How does a small protein grip a surface where charged and polar side chains sit among hydrophobic patches and exposed backbone? That was the problem posed by the strands and loops of our target, a bacterial dipeptidylpeptidase IV N-terminal domain-containing protein.

The target sequence was: MGISDKNEIIYLAYDSVVEYESVDYTVIARSNISNPVLSYLLYDLDCKGAKKYLWYDKKEHKIALMDMKKDASSFDPASYRLILNDNFHRQSEKKEGVPLLYQAAYDIFVSADGNSIAVRESLNGNKTLYEGVFVKPSRLNIYPYLS

The starting minibinder, 91 residues long, was: NNLFDDDYFSEFIKKLGSMLYYNPDKFKEEINKYTEEEYQNSKQFIKSFYEYILKYLEKAELDPEEKEKLEEILKILKEILEKIVEIREEQ

In silico complex, binder last:
């Protein structure tokens, strides 16, 4: 059970299913977030309107499952250590339509115990915050959509 | 060169290029659906990424295969940029 090869999440198609803790989420969007040194994937997941965000660090081979915070200003960075602040190119695509393309600043934070992650995107003064936990690959079940 | 070895990165840019080439009416329709903010962000992305790749290509140490891949991406970016500006900023 669960994935044994982290490469299984690199090429998830729209409508693929990610199961975590007995909840089946459908992949509804894909994003590449990259610069010359680093590359991340972000999958928007949906289960009947409940959103989750699957984060994959291609360099460190770490997987996180996160929530988007409605109010990024409520984030308390004192609980975290900033491990990265840099600019990235982001390419985001939903199943229908053209990609959204932009460059934004990213802050990546990790808790002192190493189990929690926060990712903050800053675009034109607007901040979007994702907060969550690293997950073991064995806790994810992936059902790729094969067209 | 991890950024440019990412097939996932190429997929999005090539998808836009393919739409422009094979279905320009659909491309125009989709570009016109951008909000003004989305349009300006995409335009800025394309310009900055084009300039970044140009500077990267000036390195003497690229192998021929990597150089050809990047030059193809530059061509696609330039064509996309010129067309989205035509669609959104010209009458």
């Amino acid at each position: 059970m669960g994935i044994s090869d982290k490469n299984e999440i690199i090429y998830l198609a729209y409508d693929s299913v990610v199961e975590y803790e007995s909840v089946d989420y459908t992949v509804i969007a894909r994003s590449n977030i990259s610069n010359p040194v680093l590359s991340y994937l972000l999958y928007d997941l949906d289960c009947k309107g409940a959103k989750k965000y699957l984060w994959y660090d291609k360099k460190e081979h770490k997987i996180a499952l996160m929530d988007m915070k409605k109010d990024a200003s409520s984030f308390d960075p004192a609980s975290y250590r900033l491990i990265l602040n840099d600019n990235f190119h982001r390419q985001s695509e939903k199943k229908e339509g053209v990609p959204l393309l932009y460059q934004a600043a990213y802050d990546i934070f990790v808790s002192a115990d190493g189990n929690s992650i926060a990712v903050r995107e800053s675009l034109n003064g607007n901040k979007t915050l994702y907060e969550g936990v690293f997950v073991k690959p064995s806790r994810l079940n992936i059902y790729p959509y094969l067209s | 060169n991890n950024l440019f070895d990412d097939d996932y990165f190429s997929e999005f840019i090539k998808k836009l290029g393919s739409m422009l080439y094979y279905n320009p009416d659909k491309f125009k329709e989709e570009i016109n659906k951008y909000t003004e903010e989305e349009y300006q962000n995409s335009k800025q992305f394309i310009k900055s990424f084009y300039e970044y790749i140009l500077k990267y290509l000036e390195k003497a140490e690229l192998d021929p295969e990597e150089k050809e891949k990047l030059e193809e991406i530059l061509k696609i970016l330039k064509e996309i940029l010129e067309k989205i500006v035509e669609i959104r900023e010209e009458q």

Every structure and every effect on binding here came from computation, not experiment. At each step, a script made substitutions in the best design so far, which I'll call the reference.

## Step 1: Y52E

We evaluated Y52E, in helix 3, and this binder was predicted to bind far more strongly than the start. Tyrosine had rested against target P36, whereas glutamate only grazed target P36 and H89. Elsewhere, binder I13 gained contact with target L101. These small shifts did not readily explain the gain. The variant became the reference.

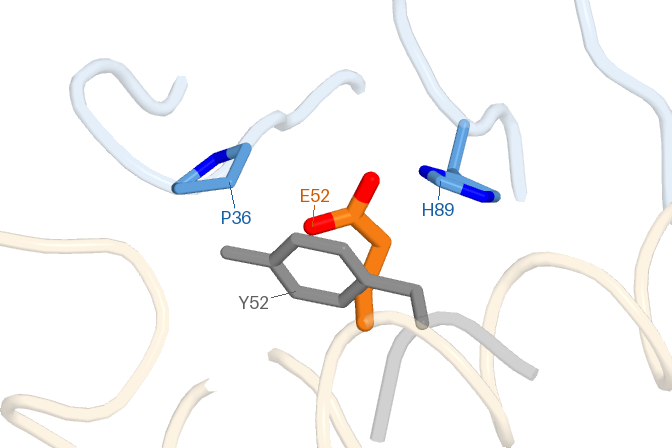
Y52E near target P36 and H89, with the old side chain gray, the new one orange and target residues blue. Each close-up shows one of several predicted models, with close polar atoms joined by dashes; the text follows the consensus of the predictions, so the two can differ.

## Step 2: E38A

E38A on the binder sent predicted binding sharply down, and was dropped. This helix 3 glutamate had leaned on target L100; with alanine, the binder could not be placed reliably. Glutamate's methylene groups may have covered the leucine in a way alanine could not.

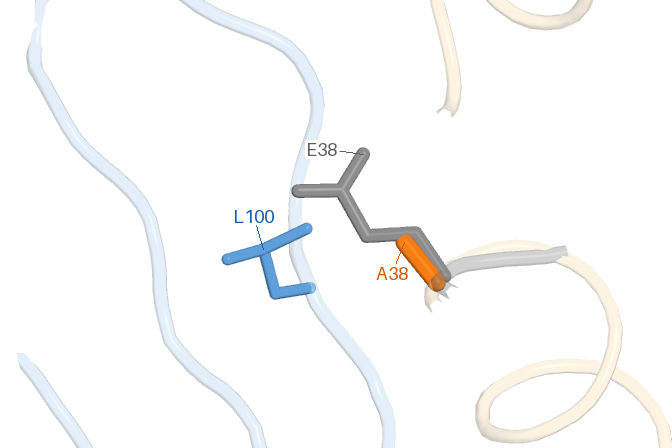
E38A beside target L100, overlaid on the reference pose.

## Step 3: D6I, F9Y and K83R

Judged against the reference, the modelled hold with D6I, F9Y and K83R was far looser, so none was kept. Loop position 6 lost its salt bridge to target K58, and binder L3 and Y8 lost contacts too. In helix 1, position 9 traded a backbone hydrogen bond with target Q91 for a hydrogen bond to target S34. Position 83, in helix 4, made no lasting contact either way. This step alone could not apportion blame.

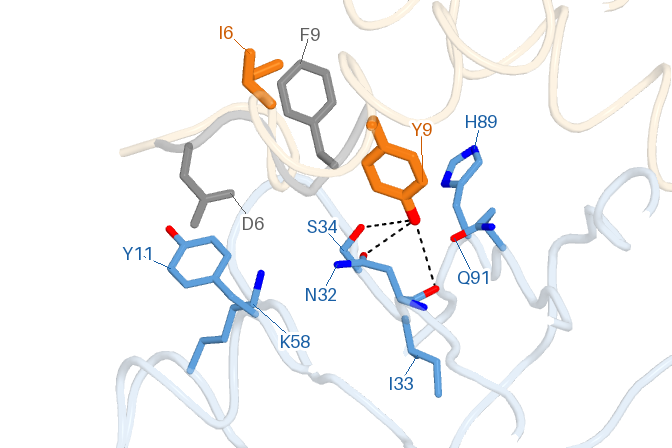
F9Y and D6I among target N32, S34, K58 and Q91.

## Step 4: F12W

Following F12W, predicted binding was greatly reduced, and phenylalanine stayed. From helix 1, its ring had lain against target R30, Q91 and E93. Tryptophan gave no trustworthy complex, perhaps because its larger ring did not fit.

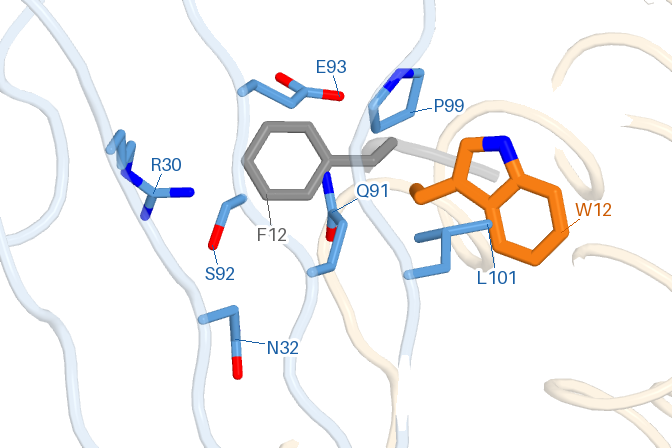
F12W with target R30, Q91, E93 and P99.

## Step 5: D6I

Computed on its own, D6I was strongly negative for binding and was discarded. Aspartate had paired with target K58, which isoleucine's uncharged side chain could not do, and the binder's placement became uncertain. This substitution could have sufficed for the loss in step 3.

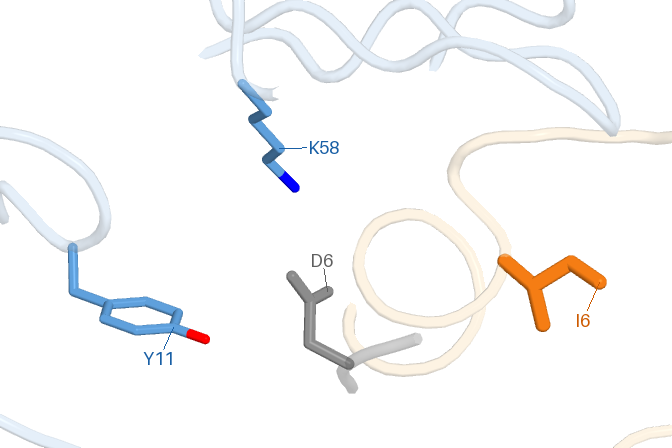
D6I near target Y11 and K58, overlaid on the reference pose.

## Step 6: F49A

We evaluated F49A, in helix 3, and the prediction was weaker binding, so the reference stood. Phenylalanine had pressed against target H89, which alanine scarcely reached, and binder I13 lost target L101. New contacts elsewhere, including binder F45 with target R90, apparently did not make up for the missing bulk.

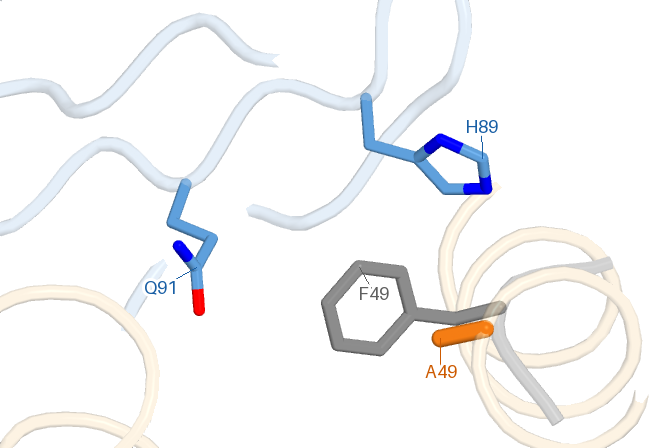
F49A beside target H89 and Q91.

## Step 7: E30D, E38D and S42R

E30D, E38D and S42R on the binder took computed binding far down, and were set aside. E30, in helix 2, had touched target V98; in helix 3, E38 had met target L100 and S42 had hydrogen-bonded to the backbone of target L101. No dependable arrangement emerged, and no single cause could be isolated.

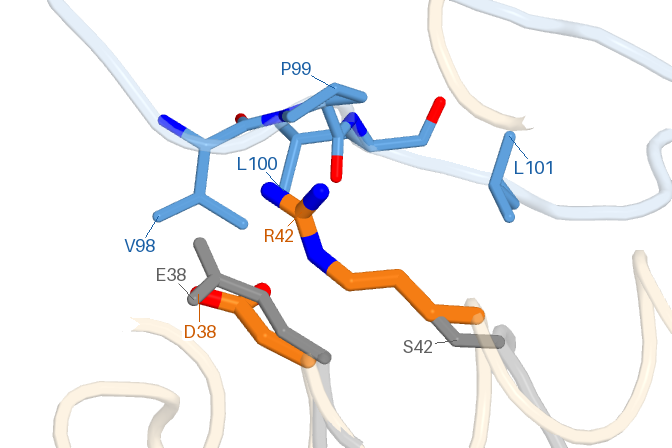
S42R and E38D with target V98 through L101, overlaid on the reference pose.

## Step 8: N2A, E30D and F49L

Judged against the reference, the predicted hold with N2A, E30D and F49L was firmer, and all three were carried forward. In the binder's opening loop, N2 had only brushed target P36. A2 formed a backbone-to-backbone hydrogen bond with it and nestled against target V37 and L38, while binder L3 paired backbones with target N35. Binder D30 still met target V98, L49 only skimmed target H89, and E11 lost its salt bridge to target R30 as Y8 gained a hydrogen bond there. A better-seated loop was a plausible explanation, but the credit belonged to the group.

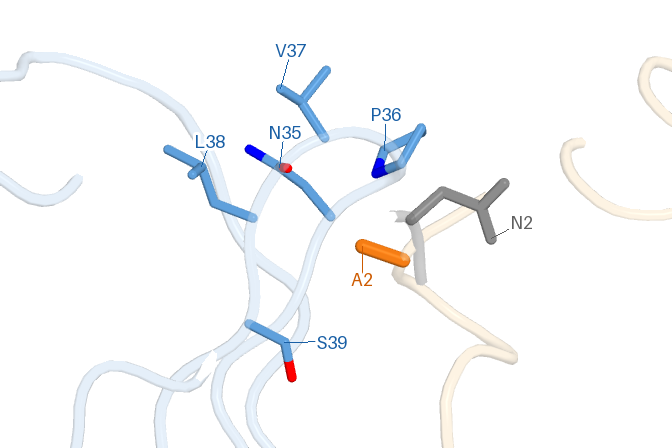
N2A alongside target N35, P36, V37 and L38.

## Step 9: S42R

Following S42R alone, modelled binding was much reduced, so serine stayed. Arginine preserved both the backbone hydrogen bond and the packing with target L101, although binder F45 lost target R90. Crowding was possible, but the contacts left so large a drop unexplained.

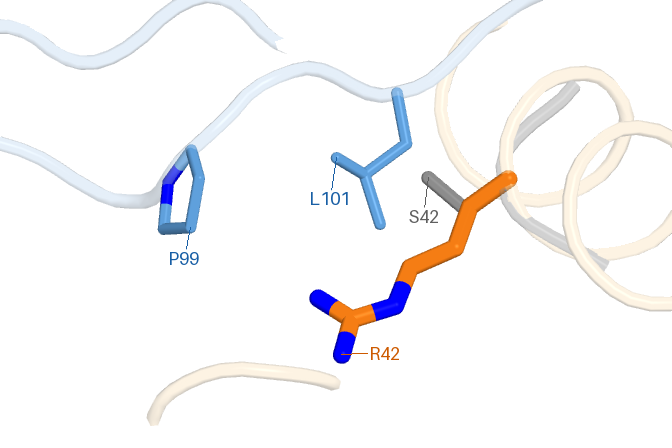
S42R beside target P99 and L101.

## Step 10: A2L, D6E and N41Q

Computed against the reference, A2L, D6E and N41Q were strongly negative for binding and were abandoned. The original residues had engaged target P36 through L38, K58 and Y102, respectively. Each replacement was longer, which may have spoiled the fit, but the complex was too uncertain to show where.

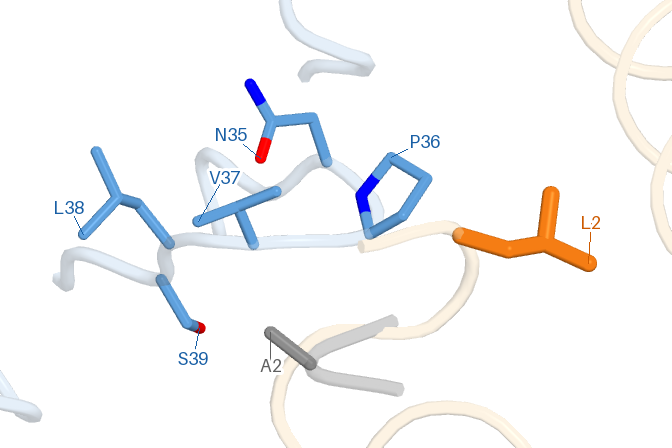
A2L near target P36, V37 and L38, overlaid on the reference pose.

## Step 11: A2I, L3G and F45L

We evaluated A2I, L3G and F45L; this binder was expected to bind far more weakly and went no further. Binder A2 and L3 had paired with the target backbone, while F45, in helix 3, had spanned target H89, R90, L101 and Y102. The variant had no reliable placement. A disturbed loop or the missing ring could have been responsible.

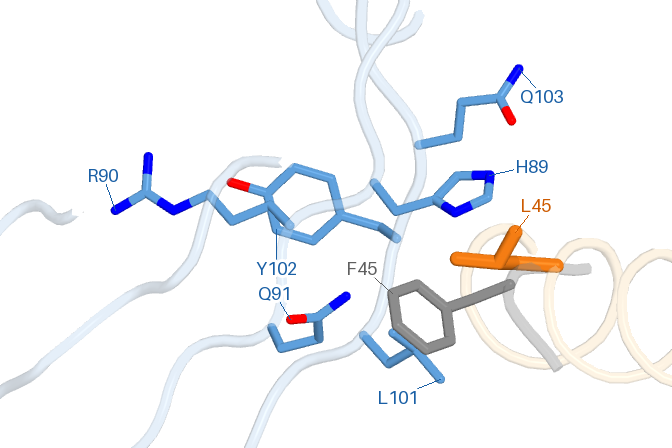
F45L among target H89, R90, L101 and Y102.

## Step 12: K78E

K78E on the binder left predicted binding about flat, and was not adopted. Neither side chain at this helix 4 position made lasting contact with the target, which probably explained why reversing the charge mattered little.

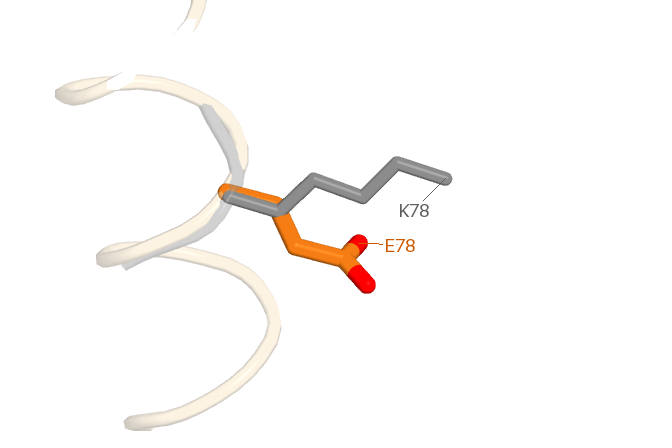
K78E, with no target residue near enough to draw.

## Step 13: L49E

Judged against the reference, the L49E variant's computed hold was far looser, and leucine remained. It had made only glancing contact with target H89, yet glutamate left the binding mode unresolved. Together with F49A, this suggested a need for hydrophobic bulk, perhaps to support the binder's own fold.

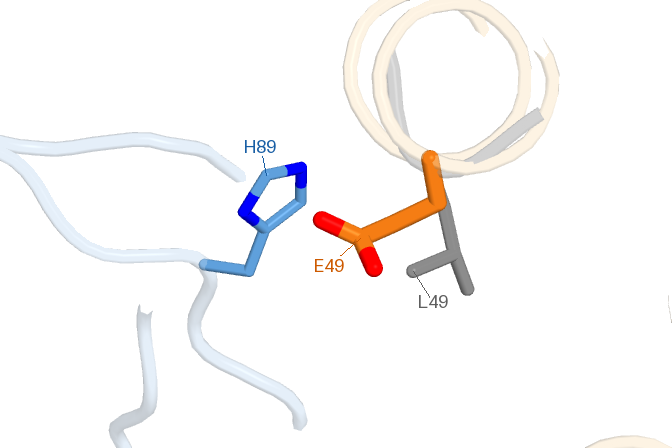
L49E near target H89, overlaid on the reference pose.

## Step 14: Y8R

Following Y8R, in helix 1, predicted binding fell steeply, so tyrosine was retained. It had hydrogen-bonded to target R30 and lain against target R30, N32 and L41. Arginine yielded no convincing complex, possibly because it brought a positive charge beside another.

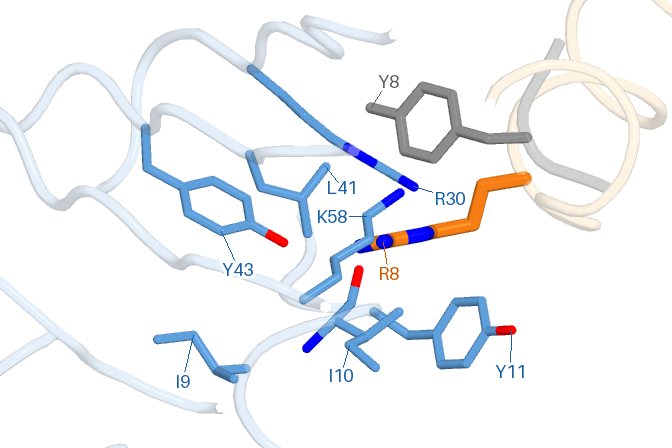
Y8R near target R30, L41 and K58, overlaid on the reference pose.

## Step 15: F9Y

Computed against the reference, F9Y alone was positive for binding and was kept. The ring still met target N32, H89 and Q91, though no longer S34, and tyrosine added hydrogen bonds to the backbone of target N32 and H89. These probably outweighed binder Y8's lost hydrogen bond to target R30. In step 3, the accompanying substitutions or the earlier background may have hidden this benefit.

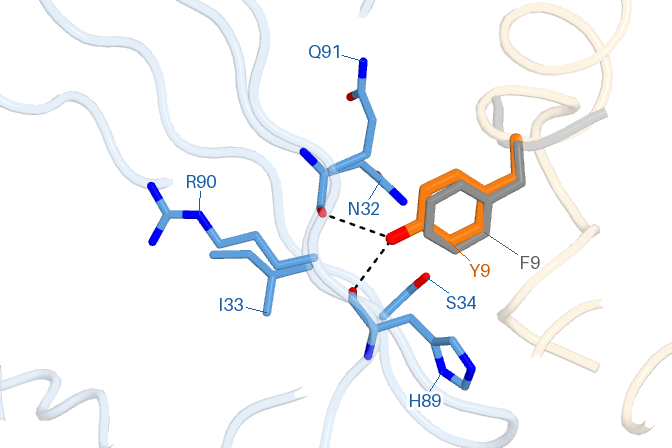
F9Y among target N32, S34, H89 and Q91.

## Step 16: K33I

We evaluated K33I, in helix 2; predicted binding was far weaker, and lysine stayed. It had rested on target V98, but with isoleucine the binder's position was uncertain. Reach and flexibility may have mattered more than hydrophobicity.

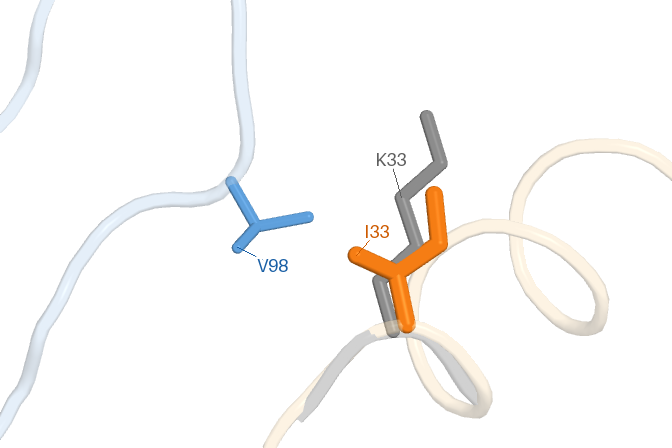
K33I beside target V98, overlaid on the reference pose.

## What the predictions favored

The best design carried N2A, F9Y, E30D, F49L and Y52E. Its interface was modelled with confidence, and its predicted binding far exceeded that of the start.

Its sequence was: NALFDDDYYSEFIKKLGSMLYYNPDKFKEDINKYTEEEYQNSKQFIKSLYEEILKYLEKAELDPEEKEKLEEILKILKEILEKIVEIREEQ

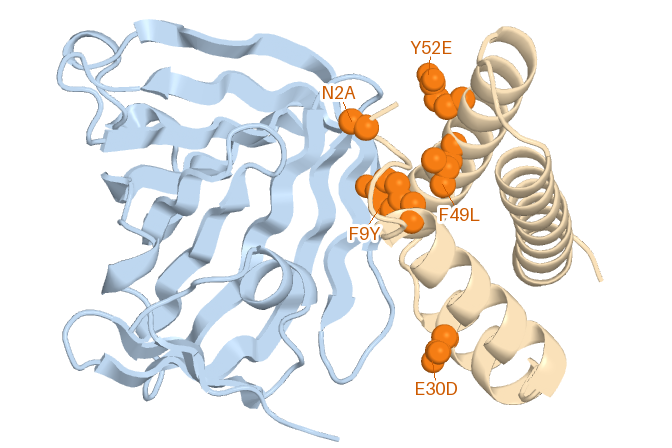
The final complex, with the target pale blue, the binder pale orange and the substituted side chains as orange spheres.

So what did this target want? The predictions favored an opening loop, with small A2 beside L3, paired to the backbone at target N35 and P36, and an aspartate at binder position 6 facing target K58. They favored an aromatic center on the binder: Y8 against target R30, Y9 hydrogen-bonding to the target's strands, and F12 and F45 against target L101. Around it, they preferred long K33 and E38 at target V98 and L100, small S42 at target L101, a sizeable hydrophobic residue at binder position 49, and glutamate over tyrosine at 52.

On the binder, they argued against isoleucine at 6 or 33, arginine at 8 or 42, tryptophan at 12, alanine at 38, and either alanine or glutamate at 49.